Researcher: What surface does this nanobody cover on its target, the PTS lactose/cellobiose transporter subunit IIA?

Target sequence: MTDEEMELTCFSLITAAGAAKSLYMQAAQEASNGNFDAAEKCIKDADEALIKGHAPHTEMIQKEAAGEHTPISILLVHAEDQMVSTETFKVMAQQAIALYRRIHALEAKLGEDGSPC

Starting nanobody: DVQLVESGGGLVQAGGSLRLSCAASGFTFSKEVMYWGRQAPGKGREWVSGISMDGSMTAYASSVKGRFTISRDNAKNTLYLQMNNLKPEDTALYYCVKDNVYLDEDTGYYRTYKYWGQGTQVTVSS

Here is the predicted structure of the unmutated complex.
């Protein structure tokens, strides 16, 4: 892999991770507002963005396993830390959605208007 | 289906300029990193430039840096390449390029391949 091919690959990883991270954060926000269908759509869109980063990353690993050396650079390390960070945001967003579903369900049980005895 | 249709090529004298366009359809353009590639006669394909989804990040091959500018208009689903100070060695078929990602059911891994458009010819005379 040439230096220029590496730069483009890292560029692709960083931009995919950034897009996915933003969408995971939006999913949590939608869930906090009770918009669970919108939250799930954001998760789906974020997962699609993240896949676009994972695919070229997998190709780099396969090339190295086949004997092609991948040189380490600050840009590659940054691309890797953005991908890992985004995986954390994915988990946190999924947990936030689950929690807000429980909160809204509990609020519905506690929300009483005009309940006569 | 994915379609990438390039235009704006032609014959130009060395030192001249051209602007290439790529009309994209069949996918969500604003969610894709886009590239320009080229292939000179008798040579392999080489990348020229890349641009992030929102256009905030760009990258260039060293042979074109400072002379070529990549840009995009996500509202029009269009990718651009402004080519200035053209040289005879820039003569090539120029392609709009994107990554296609698919699930390889035999391995269970997502894989990628480059999808290349139809190409537009740029010829630079000395």
């Amino acid at each position: 892999m040439t230096d220029e091919e590496m730069e483009l690959t890292c560029f692709s990883l960083i931009t995919a991770a950034g897009a996915a991270k933003s969408l995971y954060m939006q999913a949590a926000q939608e869930a906090s507002n009770g918009n669970f269908d919108a939250a799930e759509k954001c998760i789906k869109d974020a997962d699609e963005a993240l896949i676009k980063g994972h695919a070229p990353h997998t190709e780099m690993i396969q090339k190295e396993a086949a004997g092609e050396h991948t040189p380490i650079s600050i840009l590659l390390v940054h691309a890797e830390d953005q991908m890992v960070s985004t995986e954390t945001f994915k988990v946190m967003a999924q947990q936030a959605i689950a929690l807000y579903r429980r909160i809204h369900a509990l609020e519905a049980k506690l929300g009483e208007d005009g309940s006569p005895c | 289906d994915v379609q990438l249709v390039e235009s704006g090529g032609g014959l130009v004298q060395a030192g001249g300029s051209l602007r290439l366009s790529c009309a994209a359809s069949g996918f969500t353009f604003s969610k894709e990193v886009m590239y320009w590639g080229r292939q000179a006669p008798g040579k392999g394909r080489e990348w020229v430039s890349g641009i992030s989804m929102d256009g905030s990040m760009t990258a260039y091959a060293s042979s074109v840096k400072g002379r070529f500018t990549i840009s995009r208009d996500n509202a029009k689903n269009t990718l651009y390449l402004q080519m200035n100070n053209l040289k005879p060695e820039d003569t090539a078929l120029y392609y709009c390029v994107k990554d296609n990602v698919y699930l390889d059911e035999d391995t269970g891994y997502y894989r990628t391949y480059k999808y290349w458009g139809q190409g537009t010819q740029v010829t630079v005379s000395s």

Modeller: It comes to cover a helical face with both nonpolar and polar side chains. All structures and outcomes here are computed predictions, with no binding measurements behind them. Residues are numbered sequentially along each chain, without an antibody numbering scheme.

Researcher: The first trial is G50D, in the binder's CDR2 loop. What does the glycine touch, and what happens?

Modeller: Its contacts are unknown, since the starting design cannot be placed reliably on the target. The swap scores below the start, which remains the current lead. The variant's placement is also uncertain, so contacts offer no explanation.

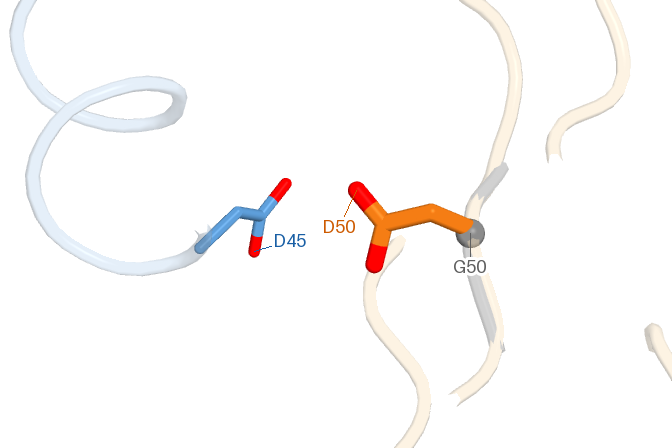
G50D near target D45, with the old binder laid onto the new pose; close-ups show the old side chain gray, the new one orange and target residues blue. Here and below, any dashes link polar atoms that lie close in one sampled model; only those that persist from model to model count as bonds in the text.

Researcher: What about V33T, in CDR1?

Modeller: The valine likewise has no dependable contacts. This swap is predicted to stabilize the complex and gives us a new lead. The binder now has a defined pose, with T33 against target F11 and hydrogen-bonded to target T15. Threonine keeps valine's branched shape but adds a hydroxyl, which probably helps fix the binder's position.

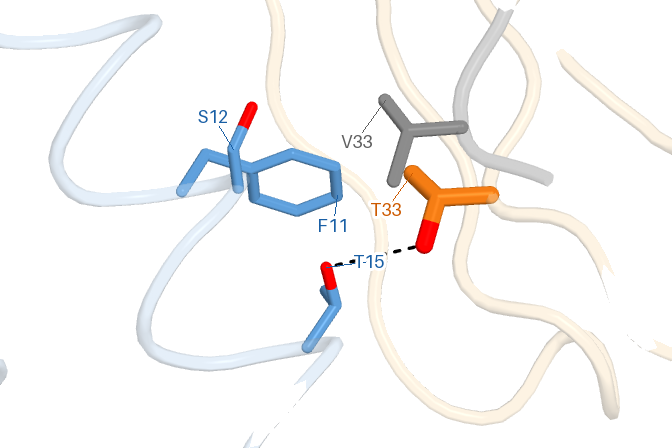
V33T with target F11, S12 and T15.

Researcher: How does M57H fare in CDR2?

Modeller: M57 rests against target F11, I14 and T15. Histidine brings a predicted loss, and the pose becomes uncertain. A flexible, nonpolar methionine presumably fits this largely hydrophobic patch better than a rigid, polar ring.

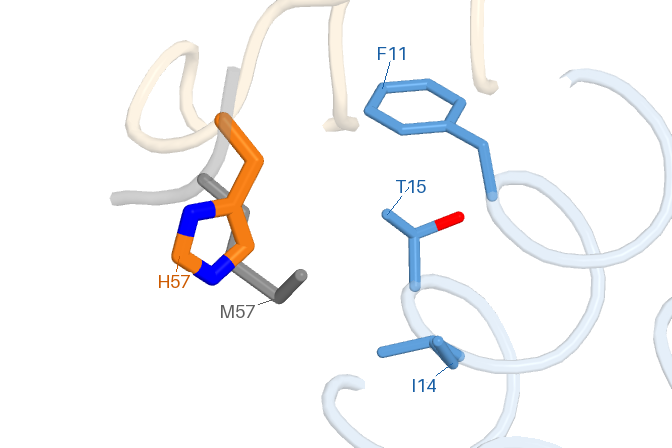
M57H with target F11, I14 and T15.

Researcher: And M53R, in the same loop?

Modeller: M53 contacts target A19. Arginine is expected to reduce affinity sharply, and no reliable arrangement emerges. Alanine's methyl group offers nothing to compensate for burying a charge, which may be the difficulty.

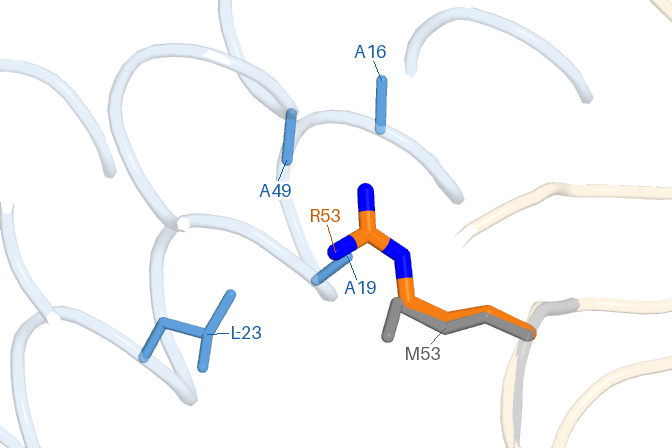
M53R, laid onto the earlier design's pose, with target A16, A19, L23 and A49.

Researcher: What does G50S do?

Modeller: In the current lead, G50 just grazes target F11. Serine scores far below it and leaves the placement unresolved. Since aspartate also lost here, the position may have little room for any side chain.

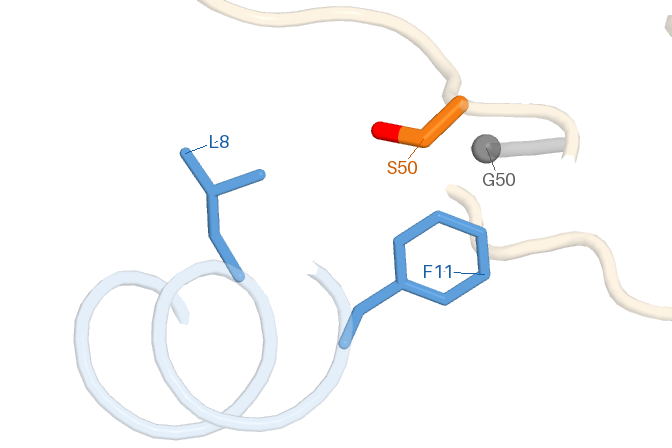
G50S with target L8 and F11.

Researcher: Back in CDR1, what happens with Y35W?

Modeller: Y35 lies against target L8 and F11 and hydrogen-bonds to target S12. The swap is predicted to destabilize the complex. Tryptophan keeps both packing partners but lacks the hydrogen bond, the likely source of the loss.

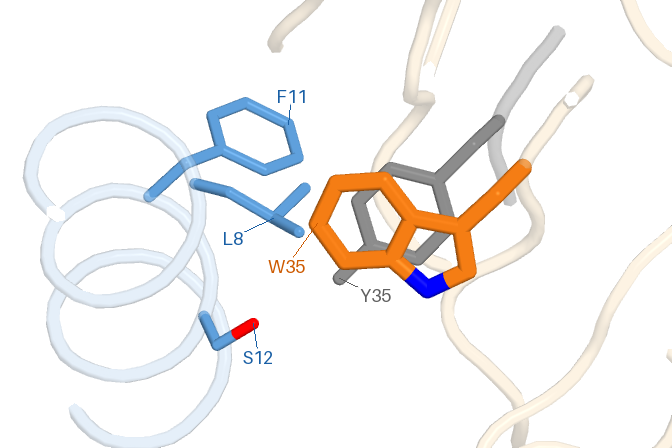
Y35W with target L8, F11 and S12.

Researcher: And Y35N?

Modeller: This replaces the same tyrosine, with its contacts to target L8, F11 and S12. The predicted loss is large, with no trustworthy pose. Asparagine is probably too short to supply either the ring's packing or the hydroxyl's reach.

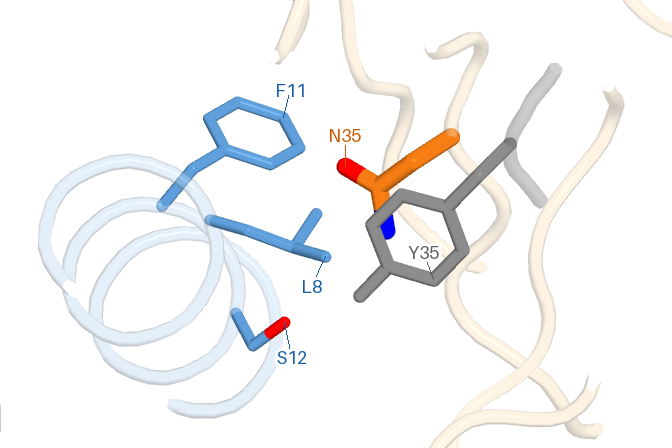
Y35N with target L8, F11 and S12.

Researcher: How about I51L, in the binder's CDR2?

Modeller: That isoleucine makes only glancing contact with target F11. Leucine scores about level with the current lead and is not kept. Its contact is just as marginal, which may be why the change in branching matters little.

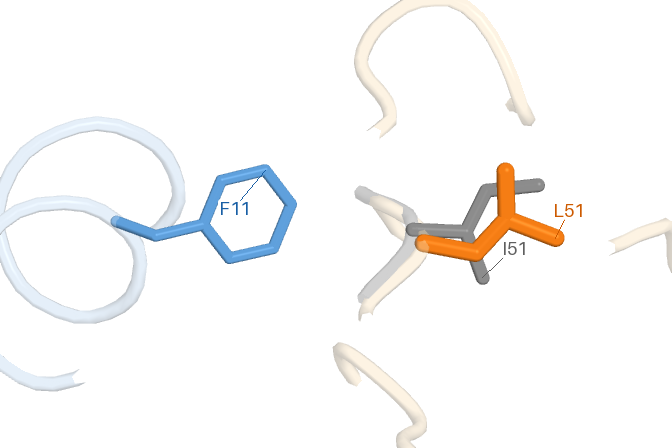
Binder swap I51L with target F11.

Researcher: What comes of K31N, in CDR1?

Modeller: K31 packs against target D45 and forms a salt bridge with it, but also sits near the positive target K41. The swap is expected to enhance affinity and is carried forward. N31 hydrogen-bonds to target D45 and contacts target L23, so it plausibly removes repulsion while preserving a polar link. Elsewhere, binder V101 gains contact with target I51 and binder T112 with target K52, although binder K98 now approaches that lysine's like charge.

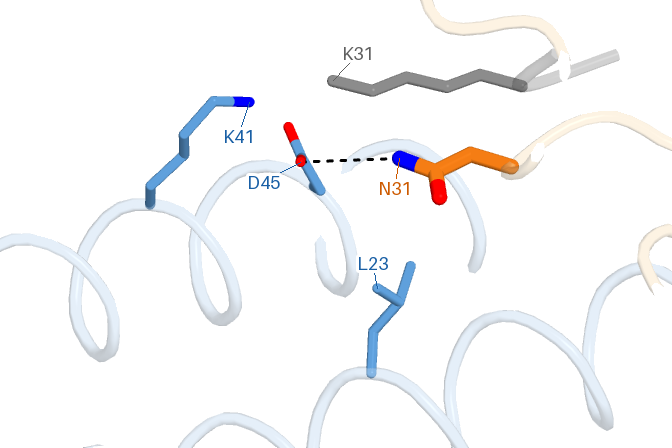
K31N with target L23, K41 and D45.

Researcher: What is the effect of S52T, in CDR2?

Modeller: Binder S52 sits against target T15. Threonine is predicted to destabilize the complex greatly, and the binder no longer settles in a clear position. The extra methyl group may crowd a close fit against the helix.

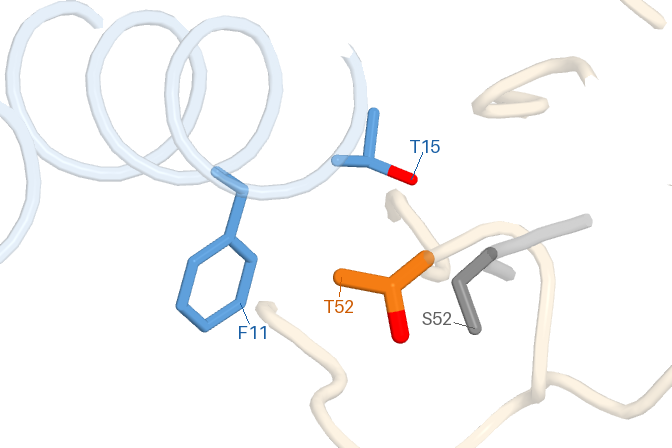
S52T with target F11 and T15.

Researcher: In CDR3, how does Y110Q compare?

Modeller: Y110 leans on target I51. Predicted affinity is essentially unchanged, and the tyrosine stays. Glutamine reaches the same isoleucine, suggesting that this contact needs no aromatic ring.

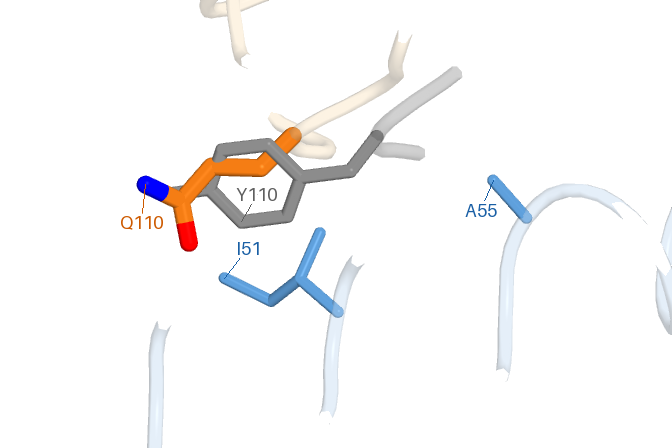
Y110Q with target I51 and A55.

Researcher: And next door, Y109R?

Modeller: Y109 touches target Q62. The variant roughly ties with the current lead and is set aside. Arginine finds no lasting partner, while binder T112 picks up target A55. Either the tyrosine's contact contributes little or the new one offsets its removal.

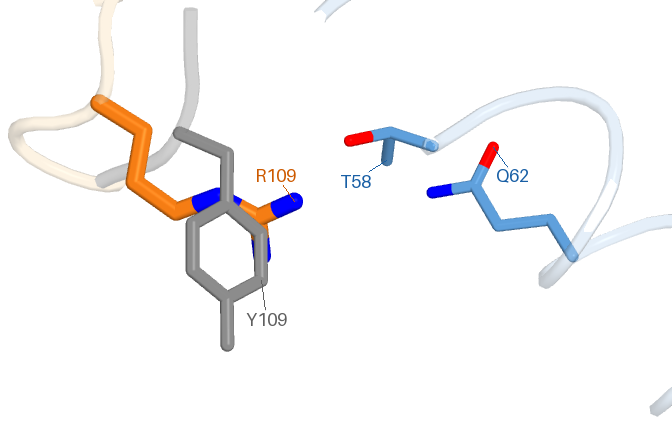
Y109R with target T58 and Q62.

Researcher: What about D99N, also in CDR3?

Modeller: D99 has a backbone hydrogen bond with target K52. Asparagine brings a large predicted loss and an uncertain pose. A backbone bond alone does not explain that, but the negative charge may help balance target K52 and the nearby binder K98.

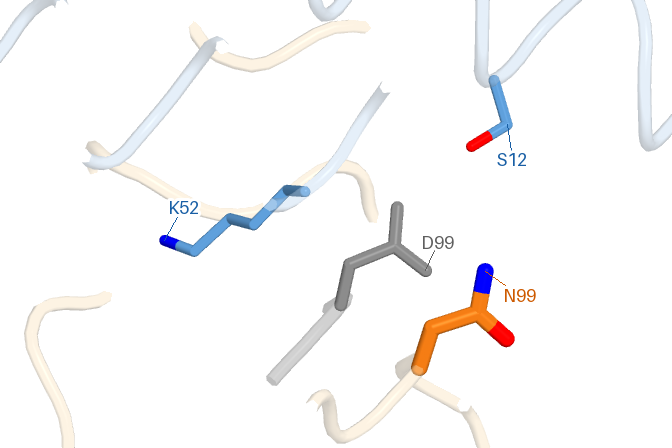
D99N with target S12 and K52.

Researcher: How does M53W turn out?

Modeller: The methionine still rests on target A19. Tryptophan scores above it and joins the current lead. The ring spreads across target G18, A19 and S22, whose small size probably lets a broad, flat group lie close to the helix. Set beside arginine's loss, this suggests that bulk is welcome here when it is aromatic and uncharged.

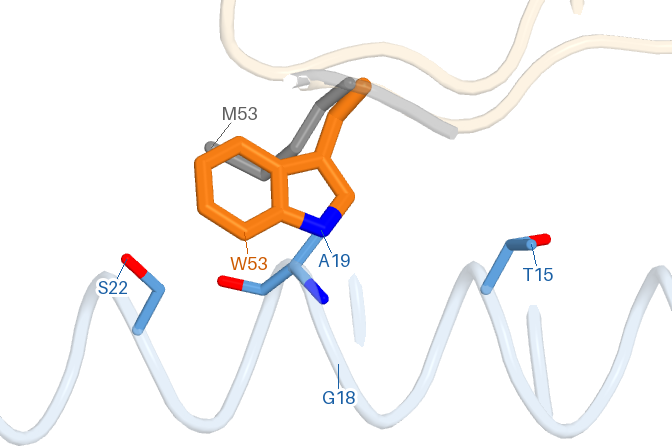
M53W with target T15, G18, A19 and S22.

Researcher: What does T28Y do in CDR1?

Modeller: T28 has no persistent contact with the target. The swap is expected to reduce affinity, so it is dropped. Tyrosine finds no steady partner either, though binder R111 gains a salt bridge with target E59. These contacts do not explain the loss.

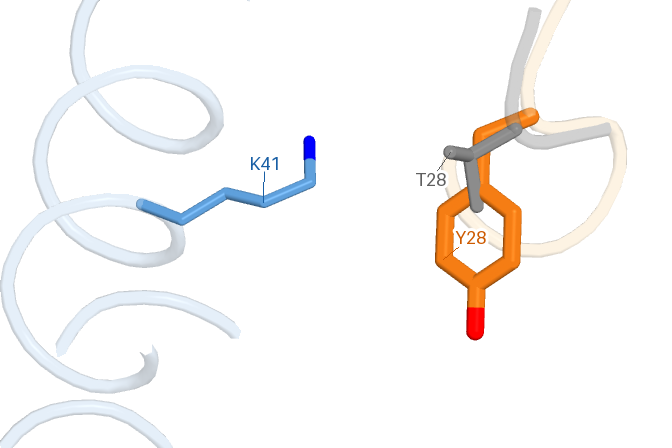
T28Y with target K41.

Researcher: And A59D, in CDR2?

Modeller: Binder A59 lies against target F11. There is no clear predicted gain or loss, and alanine stays. Aspartate keeps that contact and adds target E7, while binder Y109 touches target Q62. Repulsion between the two acidic side chains may cancel the added packing.

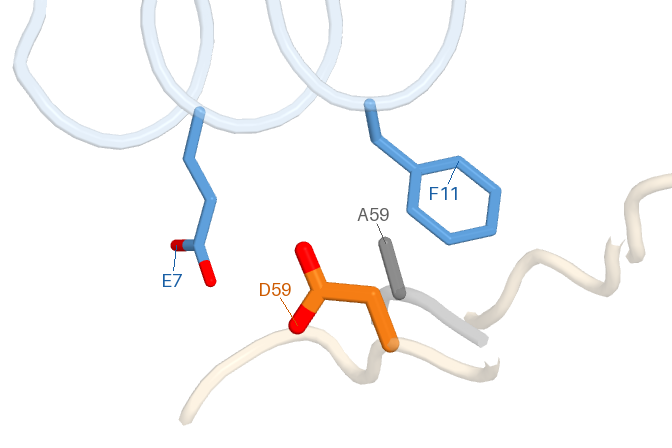
A59D with target E7 and F11.

Researcher: Which design is best overall?

Modeller: The one carrying V33T, K31N and M53W. It scores far above the start, and its interface is predicted with confidence.

Final sequence: DVQLVESGGGLVQAGGSLRLSCAASGFTFSNETMYWGRQAPGKGREWVSGISWDGSMTAYASSVKGRFTISRDNAKNTLYLQMNNLKPEDTALYYCVKDNVYLDEDTGYYRTYKYWGQGTQVTVSS

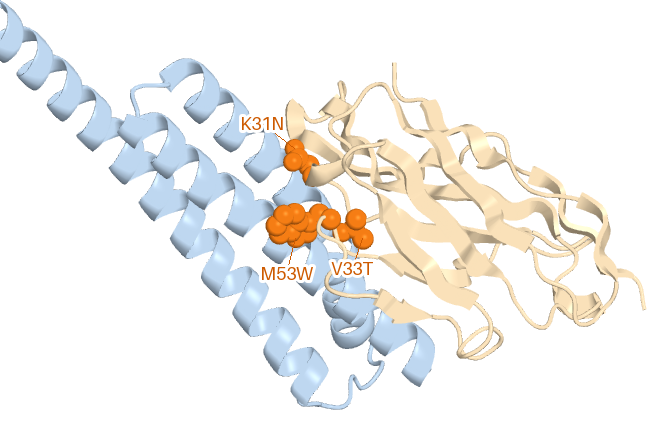
The final complex, with the target pale blue, the binder pale orange and the side chains changed by V33T, K31N and M53W as orange spheres.

Researcher: So what does this target want from a binder?

Modeller: The predictions favor close nonpolar packing along the target helix from L8 to S22, supported by hydrogen bonds. On the binder, that means tyrosine at 35 and threonine at 33, bonding to target S12 and T15 respectively. It also means flexible methionine at 57 over target F11 and I14, and a broad aromatic ring at 53 over target A19. Framework residues W47 and S62 add contacts to target L8 and E4, though no trial tests them.

Along the more charged stretch of the target, the predictions favor a neutral hydrogen-bonding residue at binder 31, beside target D45, and aspartate at binder 99, beside target K52. Binder V101 and T112 cover target I51 and K52, while binder positions 51, 59, 109 and 110 tolerate the swaps tried without benefit.

They argue against enlarging the binder's G50 or S52, placing arginine at 53, histidine at 57 or tyrosine at 28, giving up the hydroxyl-bearing ring of Y35, or neutralizing D99.